# Reading a nanobody interface with an Arm DNA-binding domain

The starting design is a nanobody modelled against an Arm DNA-binding domain-containing protein from Flavobacteriales. Its framework rests along a target loop, while its three complementarity-determining regions (CDRs) gather around the start of a nearby helix, with CDR3 reaching a second helix.

Target sequence: MNKTFNLLFFIKKNKIRTNGTAPIYLRITIDGKAADIAAKRYIGPQKWDGKAHKALGNSQEARTLNVYLKTLEQQV

Starting nanobody: EVQLVESGGGLVQPGRSLTLSCAASGFTVSSSFVGWYRQAPGKQRELVAAIDSIGTFYADSVKGRFTISRDNAKNSIYLQMNSLRPEDTALYYCARIVFLGIFDSKIYWGQGTQVTVSS

Predicted complex (target, then binder):
């Protein structure tokens, strides 16, 4: 039986905090059923690459966050 | 100097509509993260709606009723508020949000315009 398995980082645009940052979530989809896990990190929406599903740019902050997200993804 | 000047607030009955306007100067709205916050008495200021170059953002409490838009030629943003409820009563602020890093922000505030929804 074929299984489908997909991991996707995204920001929740309906949960923007007062300082303007949005929370990052990991969506895990198995055979069309999805669950969202909080990544416990926030980012400015203008600093998020919605196509690449990671922080934009190559600043130290962006690189550190993207490494963290990659590590979280590997633990799934 | 960054300035944001709101207008369009007032007293309206529940179920009615109101449009807020914000004229911006000192920066370009089309390349910025701008939006509307509100603060009801005794509550914290909350983001209501925001717009940037790639999309719009809405609080759950207003999604489907409020619409943010901008007019790049007039360097202005707008908030169309439909189906107003008493809980929408608040001081509404236009704001520019500038990220200094990927999660640190500075917010430039307008003076606020009062919206009161009451019978």
């Amino acid at each position: 039986m074929n299984k489908t398995f997909n991991l996707l980082f995204f920001i929740k645009k309906n949960k923007i905090r007062t300082n303007g940052t949005a929370p990052i979530y990991l969506r895990i989809t198995i055979d069309g059923k999805a669950a969202d896990i909080a990544a416990k990190r926030y980012i400015g929406p203008q600093k998020w690459d919605g196509k690449a599903h990671k922080a934009l740019g190559n600043s130290q902050e962006a690189r550190t966050l993207n490494v963290y997200l990659k590590t979280l993804e590997q633990q799934v | 100097e960054v300035q944001l000047v709101e207008s369009g607030g007032g007293l309206v009955q529940p179920g009615r509509s109101l449009t807020l306007s914000c004229a911006a100067s000192g920066f370009t709205v089309s390349s910025s993260f701008v939006g509307w916050y509100r603060q009801a008495p005794g509550k914290q200021r909350e983001l209501v709606a925001a717009i940037d170059s790639i999309g719009t953002f809405y609080a759950d409490s207003v999604k489907g009723r409020f619409t943010i838009s901008r007019d790049n030629a007039k360097n202005s943003i707008y908030l169309q508020m439909n189906s107003l409820r008493p809980e929408d009563t608040a001081l509404y602020y236009c704001a520019r949000i500038v990220f200094l890093g990927i999660f640190d922000s500075k917010i430039y505030w307008g003076q606020g315009t009062q919206v009161t929804v009451s019978s």

All structures and effects here come from comparing computed predictions, and none is measured. Residues are numbered sequentially along each chain, without an antibody numbering scheme. Each mutant is made from, and compared with, the best design so far, called the parent sequence.

## Phe33Ile

Does Phe33Ile weaken or strengthen predicted binding? It weakens it greatly. In CDR1, Phe33 lies against the target's Pro45 and Gln46, at the start of a helix. Aromatic faces pair well with proline rings, and branched isoleucine may be a poor substitute, though the mutant cannot be placed reliably enough to tell.

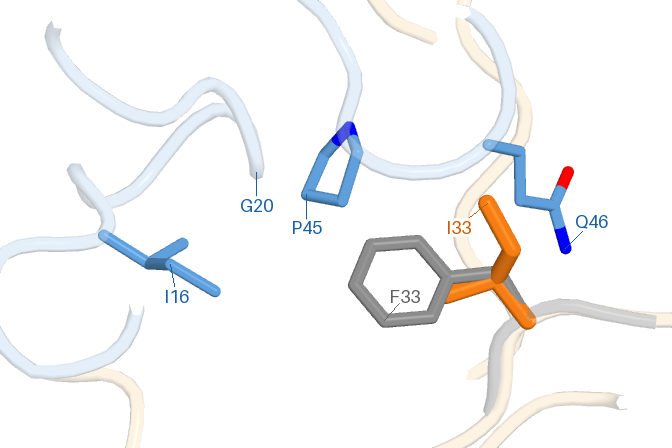
Phe33Ile overlaid on the parent's pose near target Pro45 and Gln46, with the old side chain gray, the new one orange and target residues blue. The close-ups each come from a single predicted structure, whose polar contacts are dashed; only those that persist from model to model count as bonds in the text.

## Phe99Tyr

What does Phe99Tyr do to predicted binding? It weakens it. Phe99 in CDR3 covers the target's Gly20, Thr21, Gly44 and Pro45. Glycines let a ring approach the backbone closely, so an added hydroxyl may be hard to accommodate, but this mutant's pose is uncertain.

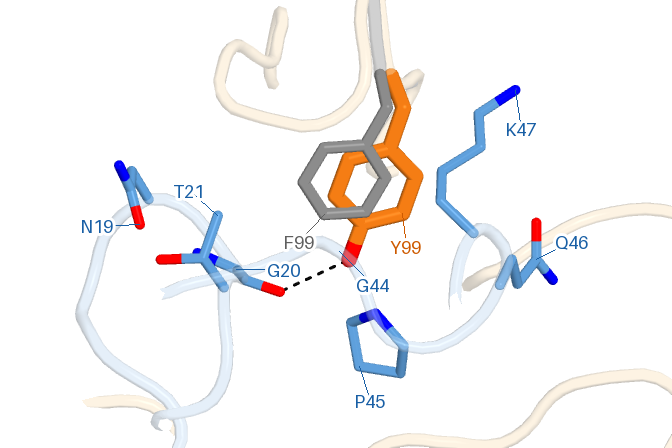
Phe99Tyr beside target Gly20, Thr21, Gly44 and Pro45.

## Phe99Leu

Would swapping the parent sequence for the Phe99Leu mutant improve the design? No, the prediction is a large setback. No dependable pose emerges. Leucine remains hydrophobic, but it probably cannot span the target's Gly20 and Gly44 as a flat ring does.

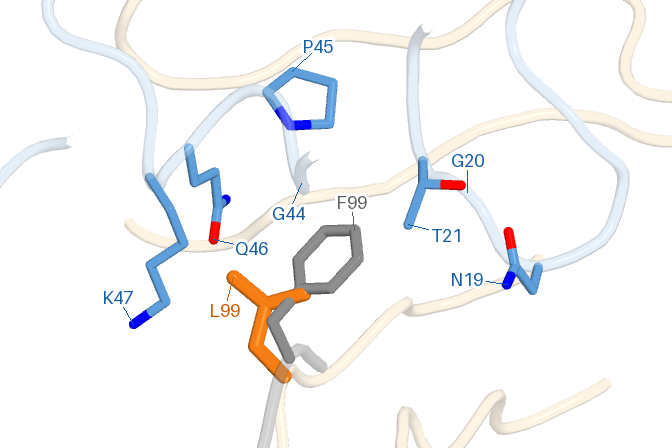
Phe99Leu overlaid on the parent's pose near target Gly20, Gly44 and Pro45.

## Phe33Ser

Is Phe33Ser expected to loosen or tighten binding? It loosens it. Small, polar serine offers little to replace the ring against target Pro45 and Gln46. Without a trustworthy pose, contacts cannot explain why it costs less than isoleucine.

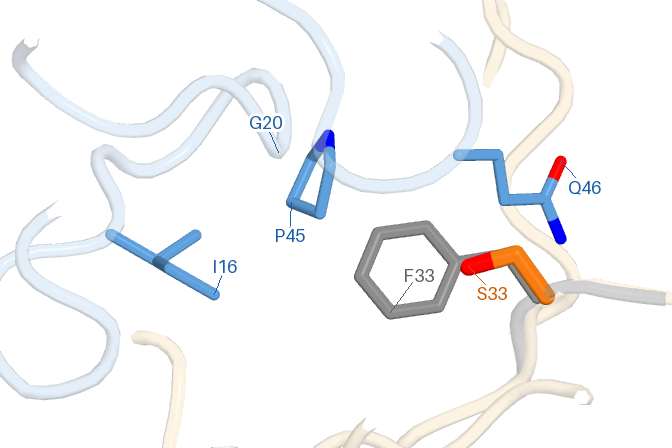
Phe33Ser overlaid on the parent's pose near target Pro45 and Gln46.

## Ile102Leu

How does Ile102Leu affect modelled binding? It strengthens it, and this mutant becomes the parent sequence. Either residue at this CDR3 position nestles among the target's Ile43, Lys47, Glu61, Ala62 and Leu65, while its backbone hydrogen-bonds to Glu61 and the backbone of Gly44. Since the partners are unchanged, moving the side chain's branch outward may simply fit this largely hydrophobic pocket better.

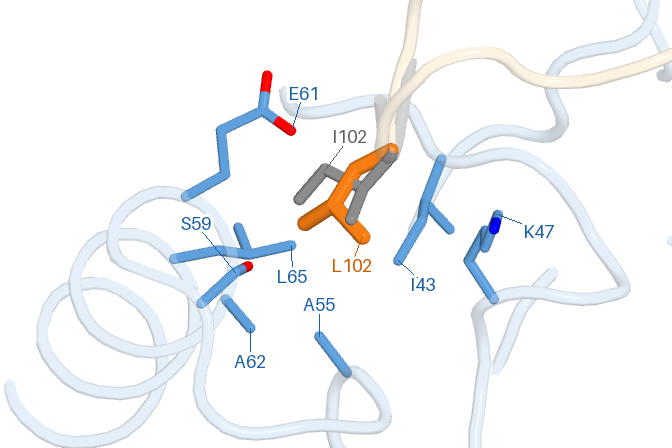
Ile102Leu among target Ile43, Lys47, Glu61, Ala62 and Leu65.

## Ser105Glu

Would adopting Ser105Glu improve on the parent sequence? No, predicted binding falls sharply. Ser105 in CDR3 hydrogen-bonds to the backbone of target Asn19, in a loop. Glutamate is longer and charged, which plausibly prevents that close approach, although the mutant has no reliable placement.

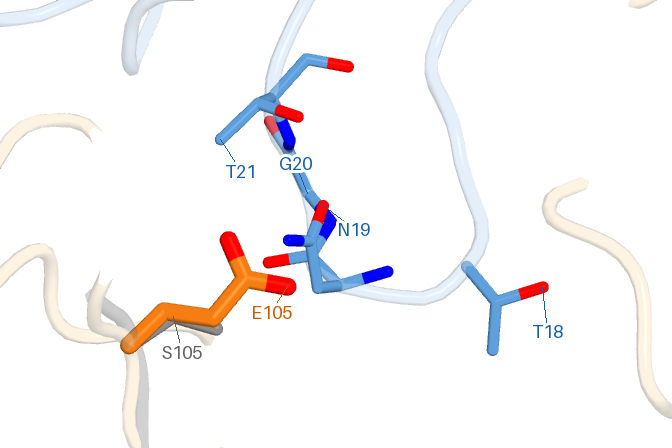
Ser105Glu overlaid on the parent's pose near target Thr18, Asn19 and Gly20.

## Phe57Tyr

Does Phe57Tyr weaken or strengthen computed binding? It strengthens it greatly, and joins Leu102 in the parent sequence. Both rings at this CDR2 position lean on the target's Lys13, Ile16 and Pro45. A hydroxyl may suit the partly polar surroundings near the lysine, but the unchanged contacts do not account for so large a gain.

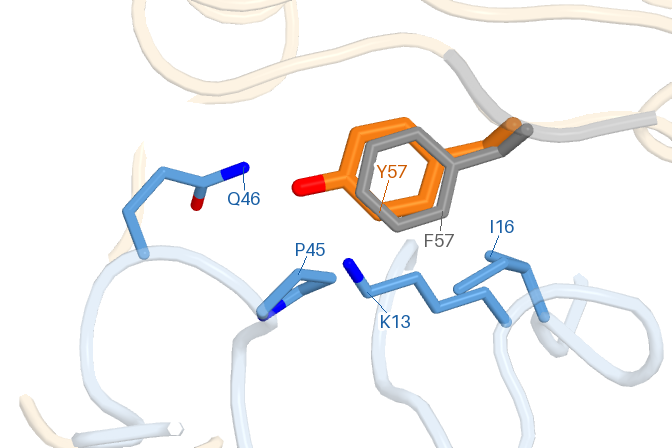
Phe57Tyr beside target Lys13, Ile16 and Pro45.

## Ser105Tyr

What does Ser105Tyr do to predicted binding? It weakens it severely, and the binder's position becomes uncertain. Tyrosine retains a hydroxyl but holds it beyond a bulky ring, probably too far out to reproduce serine's bond to the backbone of target Asn19.

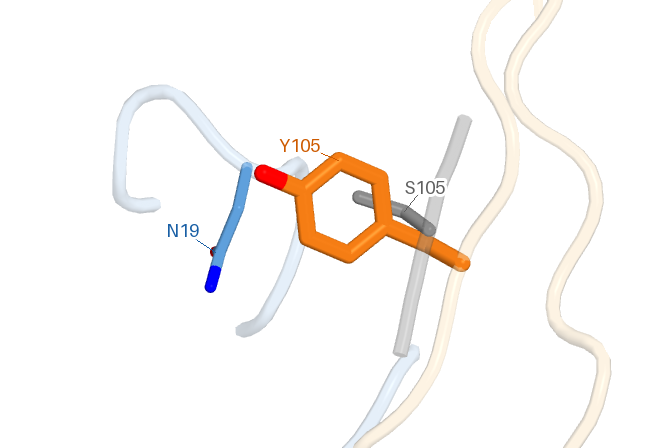
Ser105Tyr beside target Asn19.

## Phe99Tyr, with Leu102 and Tyr57 present

Would Phe99Tyr improve the parent sequence as it now stands? No, it is a large predicted setback. Tyrosine hydrogen-bonds to the backbone of target Gly20 and still covers Gly20, Gly44 and Pro45, but loses Thr21.

Elsewhere, binder Phe103 gains contact with target Leu65, while binder Ile97 leaves Gly20. A hydrogen bond that the parent sequence now has, from CDR2's Asp52 to target Gln46, also disappears. The new bond seems not to repay the disturbance around it.

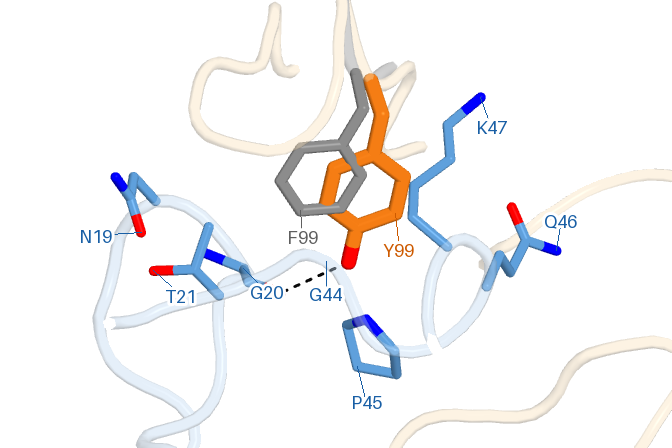
Phe99Tyr near target Gly20, Thr21, Pro45 and Gln46.

## Phe103Val

Does Phe103Val lower or raise expected affinity? It raises it, and the substitution is carried forward. Phe103 in CDR3 presses against the target's Glu61, whereas valine only grazes Asn19, Thr21, Tyr42, Ile43 and Glu61. A large hydrophobic ring beside a carboxylate may cost more than it contributes, so less contact can be an advantage.

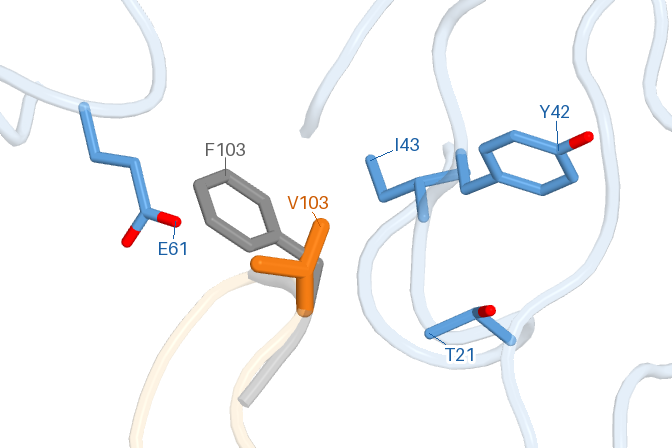
Phe103Val near target Thr21, Tyr42, Ile43 and Glu61.

## Phe33Leu

What happens to modelled binding with Phe33Leu? It weakens. Leucine loses target Pro45 and merely brushes Gln46, and binder Asp52 no longer bonds to that glutamine. Hydrophobicity alone appears insufficient to replace the ring.

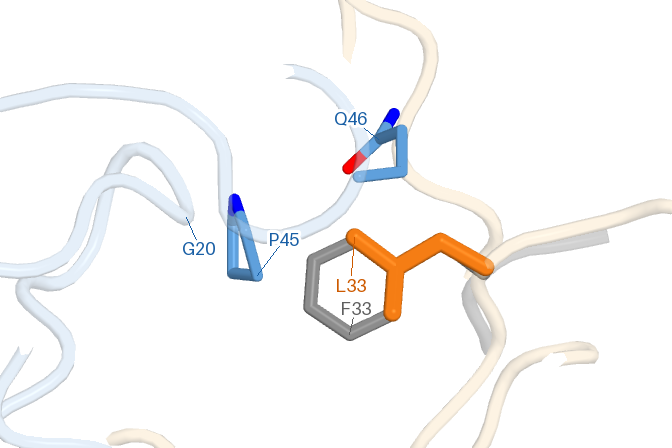
Phe33Leu near target Gly20, Pro45 and Gln46.

## Leu102Phe

Would the Leu102Phe mutant make a better parent sequence? No, it is predicted to bind far less well. Phenylalanine keeps leucine's partners and backbone bonds and also reaches target Ala55, while binder Val103 settles against target Tyr42. However, binder Asp52 separates from target Gln46, and binder Ile97 from target Gly20. The pocket may admit the larger ring only by shifting the rest of the interface.

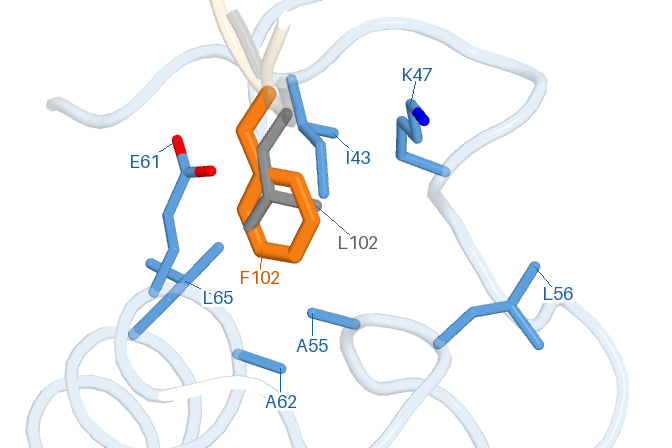
Leu102Phe among target Ile43, Lys47, Ala55, Ala62 and Leu65.

## Phe99Glu

Does Phe99Glu weaken or strengthen predicted binding? It weakens it greatly. Glutamate touches the target's Gly44 and Gln46, hydrogen-bonds to the backbones of Gln46 and Lys47, and forms a salt bridge with Lys47, to which its own backbone also bonds. Binder Trp109 gains contact with target Thr18.

Yet the ring's coverage of target Gly20, Thr21 and Pro45 is gone, as is binder Asp52's bond to Gln46. The polar gains probably cannot offset those losses and the cost of stripping water from a charge.

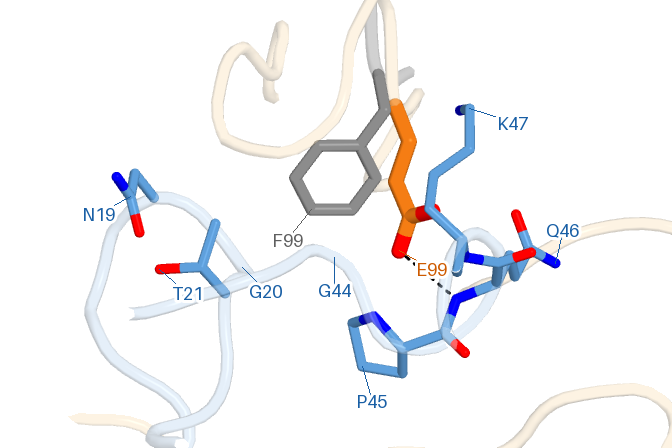
Phe99Glu near target Gly44, Pro45, Gln46 and Lys47.

## Phe33Arg

What does Phe33Arg do to computed binding? It weakens it sharply. Arginine still lies against target Pro45 and Gln46, but other binder residues let go: Arg45 loses its backbone bond to target Thr18, Asp52 its bond to Gln46, and Tyr57 its contact with Pro45. Accommodating a long, charged side chain apparently unsettles both framework and CDR2 contacts.

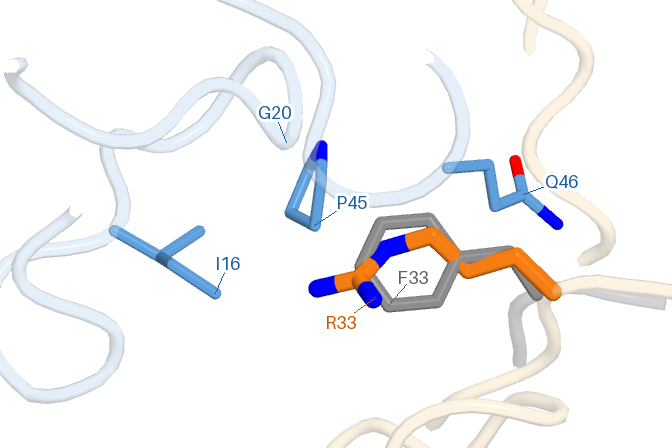
Phe33Arg near target Ile16, Pro45 and Gln46.

## Ser105Gln

Would switching to Ser105Gln improve the design? No, predicted binding is much weaker. Glutamine rests against target Asn19 without serine's hydrogen bond to its backbone. Binder Phe99 picks up target Gln46, while binder Asp52 loses hold of it. Together with glutamate and tyrosine, this suggests that position 105 needs a short side chain as well as a polar one.

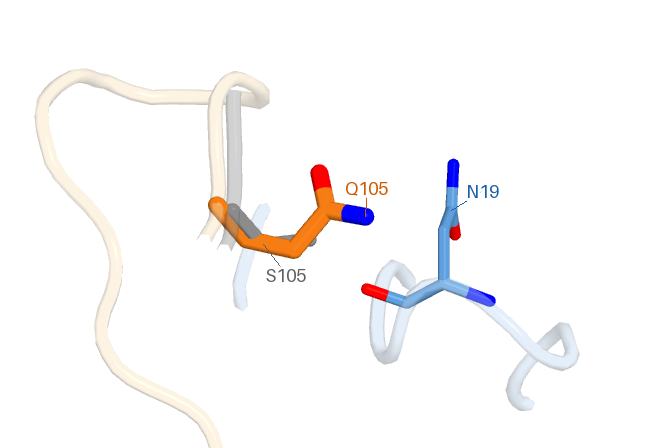
Ser105Gln beside target Asn19.

## Phe33Asn

Does Phe33Asn reduce or increase expected affinity? It reduces it greatly. Asparagine touches and hydrogen-bonds to target Gln46, which binder Ile54 and Phe99 now also contact. However, position 33 no longer covers target Pro45, binder Asp52 leaves Gln46, and binder Ile97 leaves Gly20. The new contacts seem a poor trade for the arrangement around the ring.

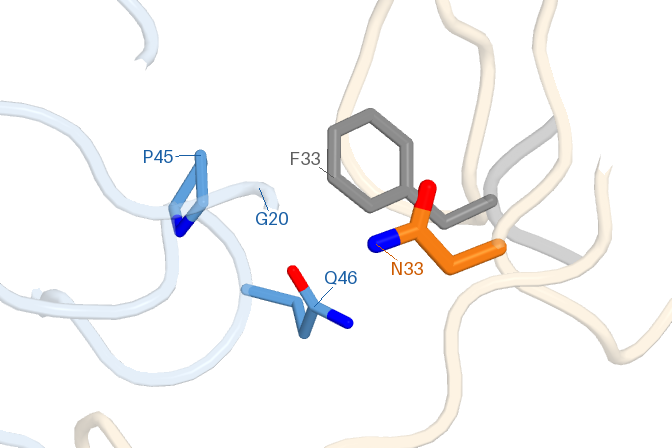
Phe33Asn near target Gly20, Pro45 and Gln46.

## Phe57Tyr + Ile102Leu + Phe103Val

The best design in the series carries Phe57Tyr + Ile102Leu + Phe103Val. It is predicted to bind far better than the starting design, and its interface is modelled with confidence.

Final nanobody: EVQLVESGGGLVQPGRSLTLSCAASGFTVSSSFVGWYRQAPGKQRELVAAIDSIGTYYADSVKGRFTISRDNAKNSIYLQMNSLRPEDTALYYCARIVFLGLVDSKIYWGQGTQVTVSS

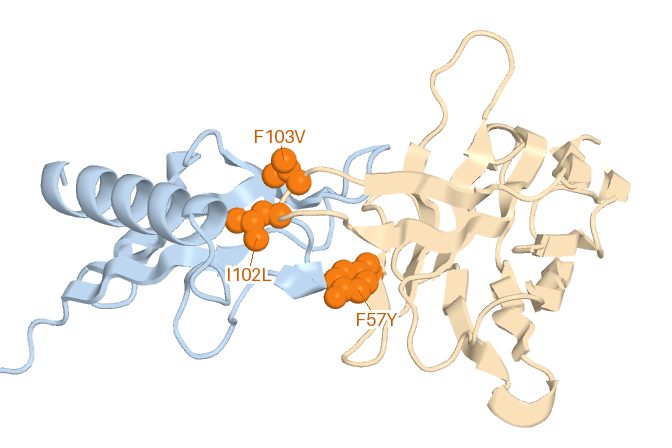
The whole final complex, with the target pale blue, the binder pale orange and the side chains of Tyr57, Leu102 and Val103 as orange spheres.

## What this target wants from a binder

The predictions favor aromatic rings around the target's Pro45: phenylalanine at binder positions 33 and 99, and tyrosine at 57. In CDR3 they favor leucine at 102 for the pocket lined by target Ile43, Ala62 and Leu65, valine over phenylalanine at 103, and serine at 105 for the backbone of target Asn19.

The best model also joins binder Asp52 to target Gln46. Framework residues Tyr37, Arg45, Leu47 and Asp60, with CDR3's Ile97 and Ile107, hold the target loop from Asn14 to Gly20, although no mutant tests these positions directly.

The predictions disfavor aliphatic or polar replacements at 33 and 99, even an added hydroxyl at 99, a phenyl ring at 102, and longer side chains at 105. They also argue against adding a local contact at the expense of those already made across the interface.